The target is a proteinase inhibitor I42 chagasin domain-containing protein from Flavobacteriales, possibly a single domain of it.

Target sequence: MPREDLLEVEVVDPIIESKSEIKPILHEEKQTVVHCSMPCQIGMGARIWKSTYLITDGGTKIPLLFWDGISQAPYWTIIEHNGFFKFTLFFGGLPNDCKTFTLKEEIPEPGGFEVKGIRRNKSDVYRVTVI

Starting minibinder: MDYLIHYPDSLEELKEAMRRIPERFHEKDIYMFPYEENGERKFKIEIPKKYYSEEELRELRELFERLR

All structures and outcomes below came from computational prediction, and none was measured in an experiment.

## Round 1: M32->F

Binder M32, in a loop, lay against the target's G45, W76 and I78. The M32->F variant was predicted to bind about as well as the starting design, which remained the working design. Phenylalanine met the same residues, suggesting that this nonpolar patch accepted either side chain.

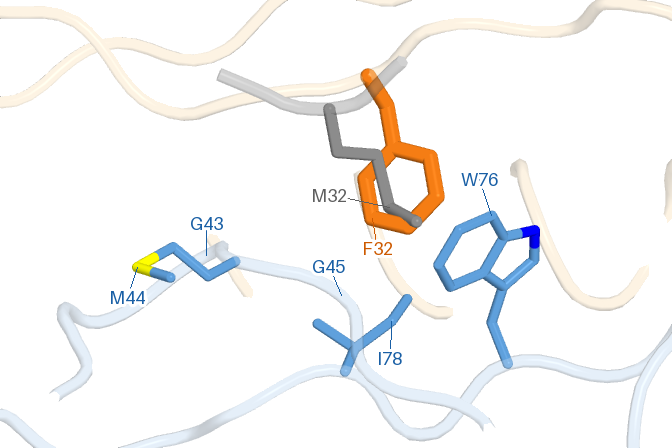
M32->F near target G45, W76 and I78, with the old side chain gray, the new one orange and target residues blue. Here and below, any dashes link polar atoms that lie close in one sampled model; some don't hold up in repeat predictions, and the text doesn't count them.

## Round 2: H26->Q

H26, in the binder's second helix, made a backbone hydrogen bond to target R47. H26->Q was expected to leave binding roughly as it was, and was not kept. Glutamine preserved that bond and added one to target W76, while binder P34 lost touch with target G43. The gain and loss may have offset each other.

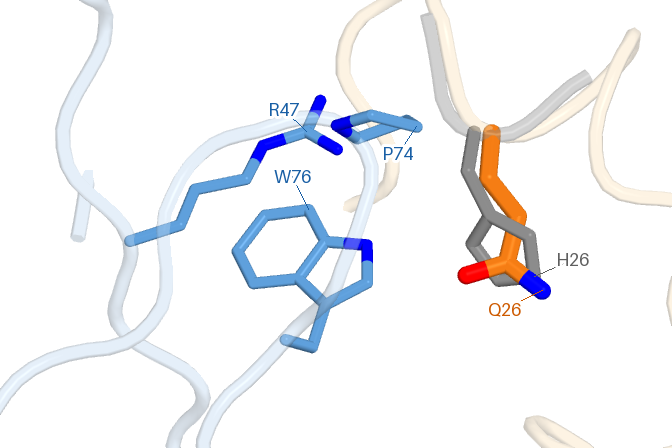
H26->Q near target R47, P74 and W76.

## Round 3: E27->K/M32->F

Binder E27 rested on target P74, and M32 on the G45, W76 and I78 patch. Upon E27->K/M32->F, the modelled complex formed less readily, with no reliable pose. Since M32->F alone had been neutral, the charge reversal at 27 was the likelier cause.

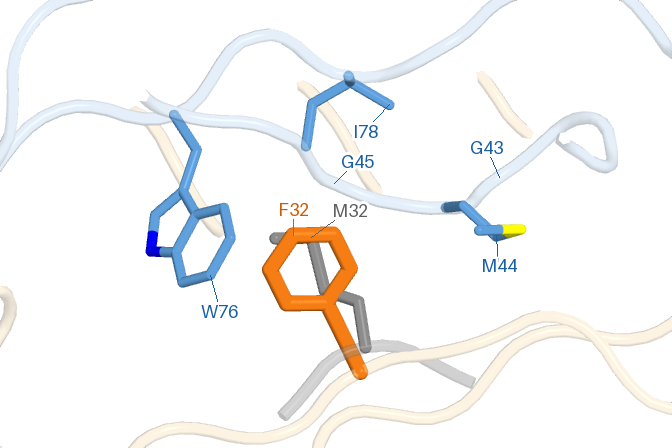
M32->F near target G45, W76 and I78.

## Round 4: L11->Q

L11, in the binder's first helix, touched target I42 and E80. Relative to the working design, L11->Q made a far poorer predicted binder that could not be placed with confidence. A polar amide was probably a poor substitute for leucine against the hydrophobic I42.

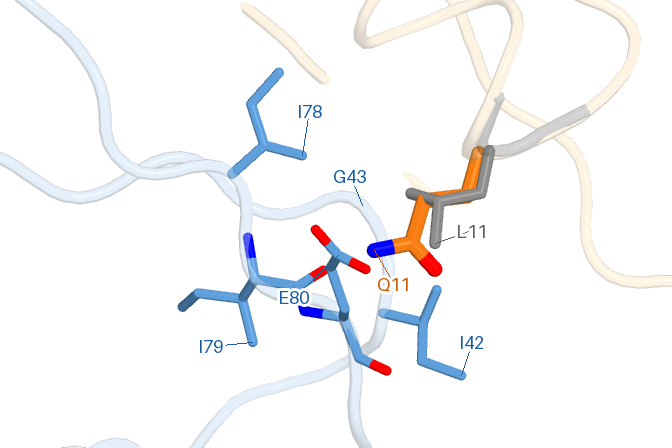
L11->Q near target I42, I78 and E80, overlaid on the earlier pose.

## Round 5: D29->N/F43->Y

Binder D29 touched target E109 despite their shared negative charge, and binder F43 covered target I42 and G43. The double variant performed worse than the working design in the prediction, and its placement was uncertain. Any relief from removing the charge may have been outweighed by a hydroxyl near a nonpolar surface, but neither mutation was tested alone.

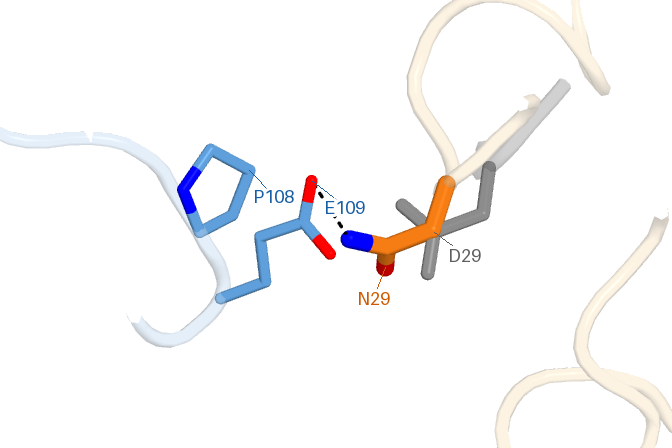
D29->N near target P108 and E109.

## Round 6: K15->I/F43->Y

Binder K15 lay along target I78 and formed a salt bridge with E80, while F43 contacted target I42 and G43. Predicted binding by this variant trailed the working design by a wide margin. No dependable pose emerged. Isoleucine cannot form the salt bridge, a plausible cost, though the tyrosine may have contributed.

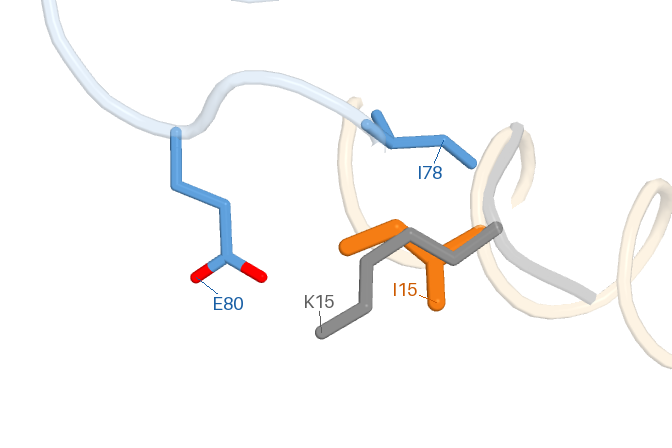
K15->I near target I78 and E80.

## Round 7: L11->T/D29->S

Binder L11 sat against target I42 and E80, and D29 against E109. The variant was predicted to bind far less tightly than the working design, and found no clear docking position. Threonine is shorter and more polar than leucine, so the loss fit round 4, although the serine's share was unknown.

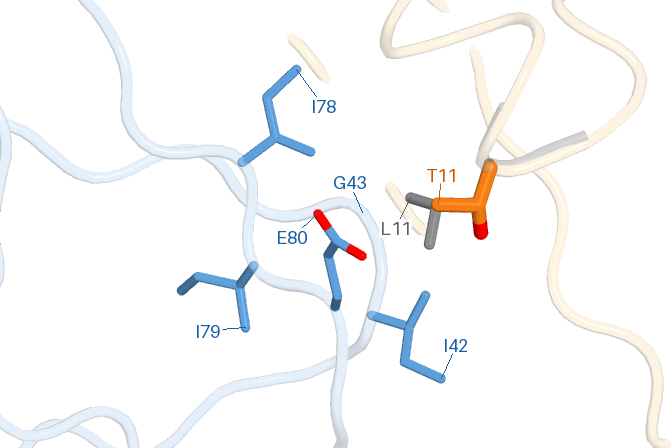
L11->T near target I42, I78 and E80, overlaid on the earlier pose.

## Round 8: K15->E/E23->Q

Binder K15 paired with target E80, while E23 touched and hydrogen-bonded to target Y75. K15->E/E23->Q was expected to weaken binding greatly, and the model could not settle on a complex. Glutamate at 15 would turn attraction to E80 into repulsion, probably a harsher change than the amide at 23.

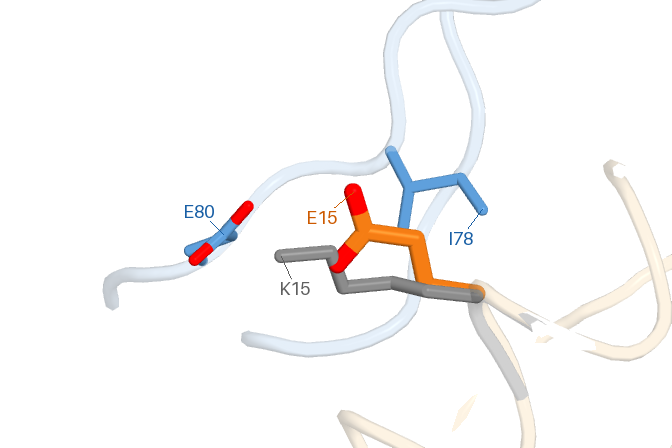
K15->E near target I78 and E80, overlaid on the earlier pose.

## Round 9: K15->M/P34->Y

Binder K15 met target I78 and E80, and P34 nestled against the target stretch from Q41 to M44. With both mutations, the modelled complex formed far less readily and had no trustworthy geometry. Methionine keeps lysine's reach without its charge, and tyrosine may have crowded proline's site. Either could have been responsible.

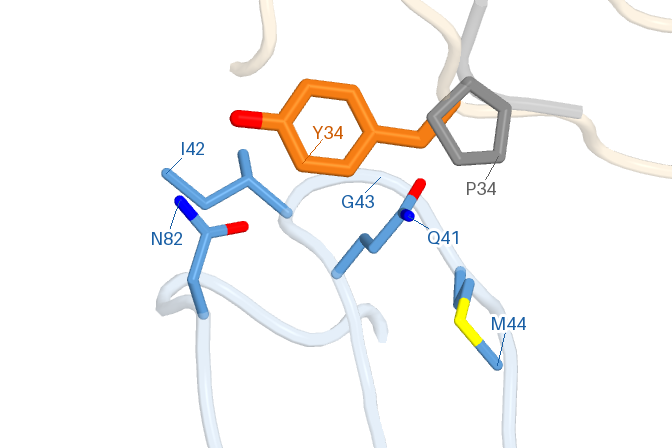
P34->Y near target Q41, I42, G43 and M44, overlaid on the earlier pose.

## Round 10: M18->R/F43->E

Binder M18 touched target I78, and F43 touched I42 and G43. The pair made a much poorer predicted binder than the working design, with no credible pose. Both mutations put charges at hydrophobic contacts, where shedding water was probably costly.

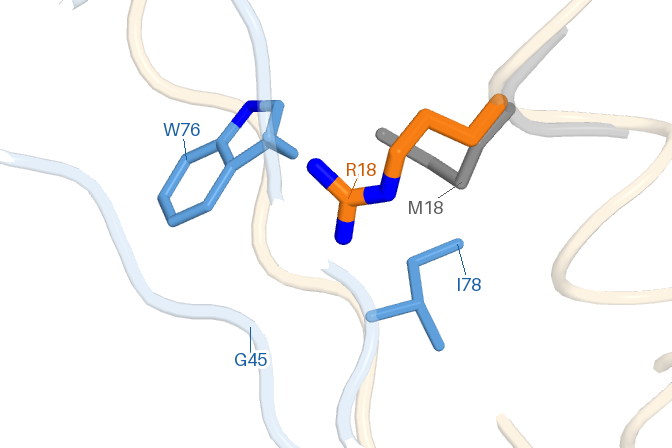
M18->R near target G45, W76 and I78, overlaid on the earlier pose.

## Round 11: M18->F

Here only binder M18, next to target I78, was replaced. The M18->F variant performed far worse in the prediction and could not be docked reliably. Hydrophobicity alone was apparently not enough, perhaps because a rigid ring could not fit where flexible methionine did.

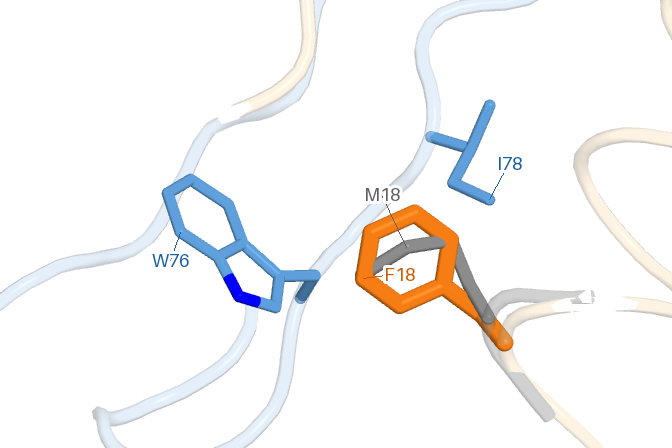
M18->F near target W76 and I78.

## Round 12: F33->P

Binder F33, in the loop between M32 and P34, had no consistent contact with the target. Predicted binding by the F33->P variant far surpassed that of the working design, and it became the new working design.

The proline made no steady contact either, but the interface shifted around it. Binder H26 gained a hydrogen bond to target W76, and K28 a backbone hydrogen bond to target R47. Binder M18, E27 and P34 lost their contacts with target I78, P74 and G43, respectively. Proline restricts the backbone, so it may have held the loop in a shape better suited to the target.

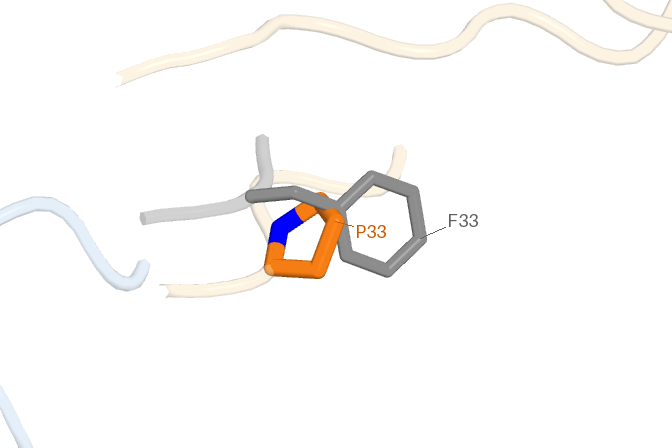
F33->P, with no target residue close enough to be drawn.

## Round 13: P34->D

Binder P34 now lay against target Q41 and M44. The P34->D variant was predicted to bind much less tightly than the working design. Aspartate reached the same residues, but binder H26 lost its contact with target P74 and its bond to W76, and binder R41 lost a hydrogen bond to target Q41. Some peripheral contacts appeared, including binder M18 with target I78. Losing proline's rigidity probably let the binder shift, and a charge beside M44 may have added to the cost.

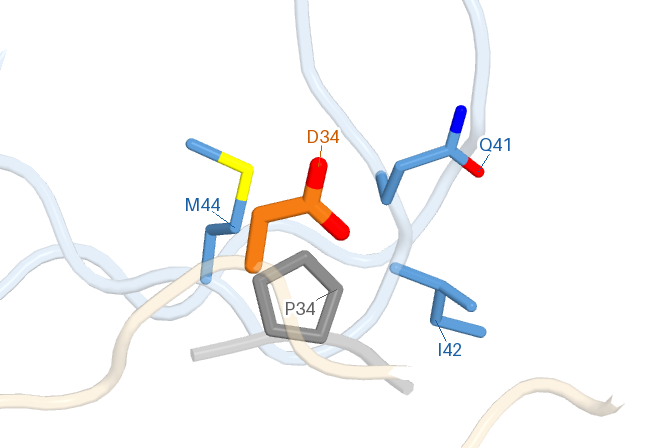
P34->D near target Q41, I42 and M44.

## Round 14: D29->E/P34->S

In this working design, binder D29 formed a salt bridge with target R47 and touched E109, while P34 met Q41 and M44. D29->E/P34->S was expected to weaken binding. Glutamate lost the bridge and sat near the like-charged E109, whereas serine kept proline's neighbors. Binder M32 gained a backbone hydrogen bond with target G45, but those from binder E23 to Y75 and H26 to W76 disappeared. Poorer charge pairing or a looser loop could each explain the result.

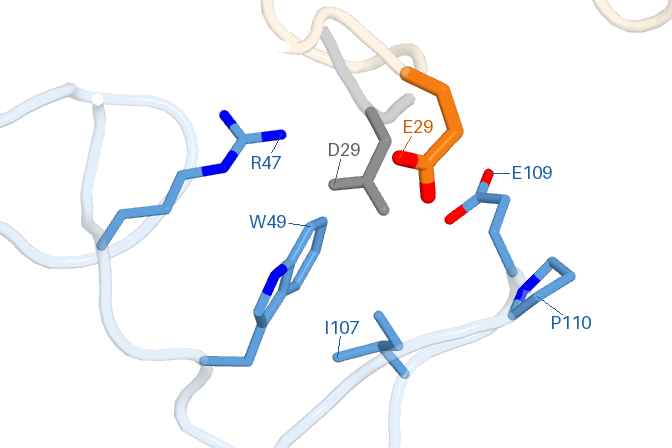
D29->E near target R47, W49 and E109.

## Round 15: E27->M/Y31->P

Binder E27 only grazed target W49, P74 and P108, and Y31 only brushed E109. Upon E27->M/Y31->P, the modelled complex formed more readily, so both mutations joined F33->P in the working design.

Methionine settled against target P74, the new proline had no stable target contact, and binder L14 picked up target I78. A nonpolar side chain plausibly suited P74's ring, and another proline may have stiffened the loop further. The credit could not be divided between them.

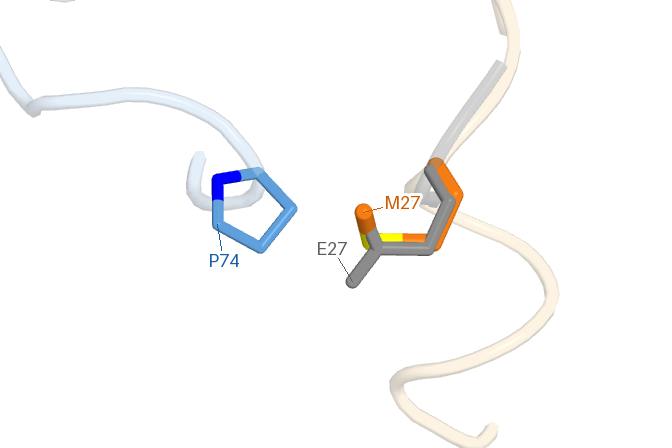
E27->M near target P74.

## Round 16: D29->P

Binder D29 now made a backbone hydrogen bond to target E109, still touching it with like charges close together. D29->P made a far poorer predicted binder than the working design. The proline had no lasting target contact, and binder L14 and H26 lost their links to target I78 and W76, respectively. Proline lacks a backbone NH and may have forced an unsuitable bend, so rigidity seemed to help only at certain loop positions.

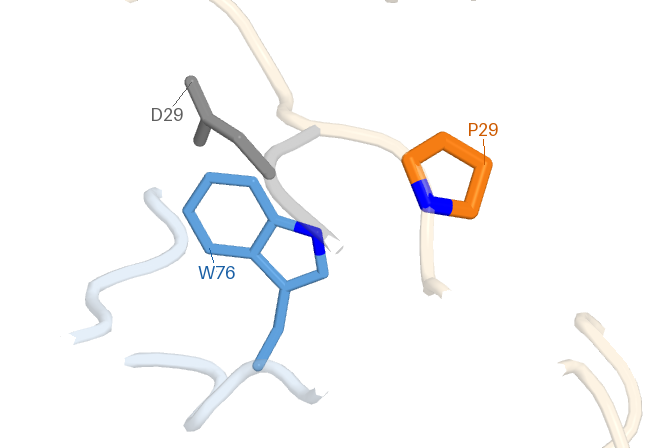
D29->P near target W76, with the old binder overlaid on the new pose.

## Round 17: K15->R/E23->D

Binder K15 touched target I78 and bridged to E80, while E23 touched P74 and hydrogen-bonded to Y75. This variant performed worse than the working design in the prediction. Arginine kept both of lysine's interactions, but aspartate only skimmed Y75. That pointed to the shorter reach at 23, though the arginine was not tested separately.

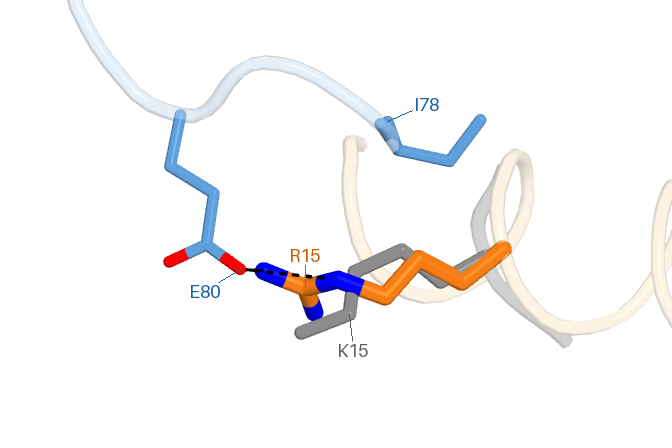
K15->R near target I78 and E80.

## Round 18: M18->I/P34->E

Binder M18 now rested on target W76, and P34 on Q41 and M44. Predicted binding by the variant fell far behind the working design, and no convincing pose was found. Branched isoleucine may have fit methionine's space badly, while glutamate at 34 echoed the loss with aspartate.

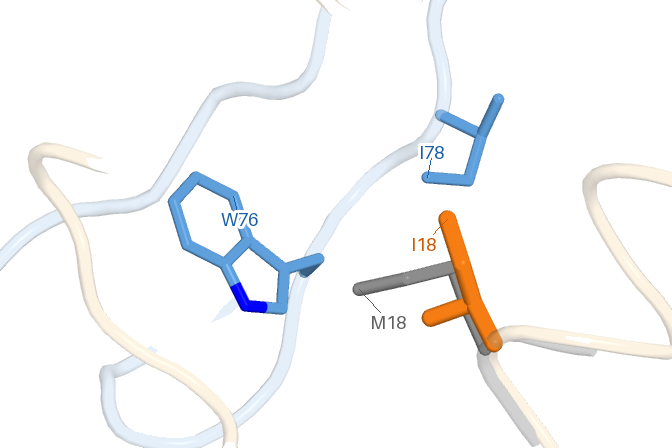
M18->I near target W76 and I78, overlaid on the earlier pose.

## What the target wants

The best design came from round 15 and carried E27->M/Y31->P/F33->P. It was predicted to bind far better than the start, with a confidently modelled interface.

Final sequence: MDYLIHYPDSLEELKEAMRRIPERFHMKDIPMPPYEENGERKFKIEIPKKYYSEEELRELRELFERLR

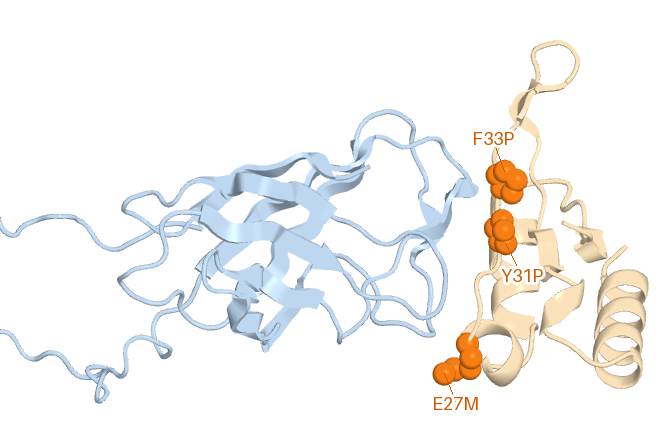
The final complex, with the target pale blue, the binder pale orange and side chains that differ from the start as orange spheres.

The predictions favored nonpolar cover for the target's I42, G43, W76 and I78, supplied by binder L11, L14, M18, M32 and F43. Position 32 accepted phenylalanine, while 18 did best with flexible methionine. Around that patch, they favored a positive charge at binder 15 for target E80, glutamate's reach at 23 for Y75, and histidine at 26 for W76, where glutamine also served in the starting design. Binder positions 26 and 28 held target R47 through backbone hydrogen bonds.

They also favored prolines at binder 33 and 34, and the pairing of M27 against target P74 with P31. The largest gain came from position 33, which made no steady target contact.

The changes to avoid, several seen only in pairs, were polar or charged groups at 11, 18 and 43, a ring at 18, lysine at 27, loss of the positive charge at 15, and replacement of P34. D29 looked awkward beside target E109, yet every variant that changed it was predicted to bind worse.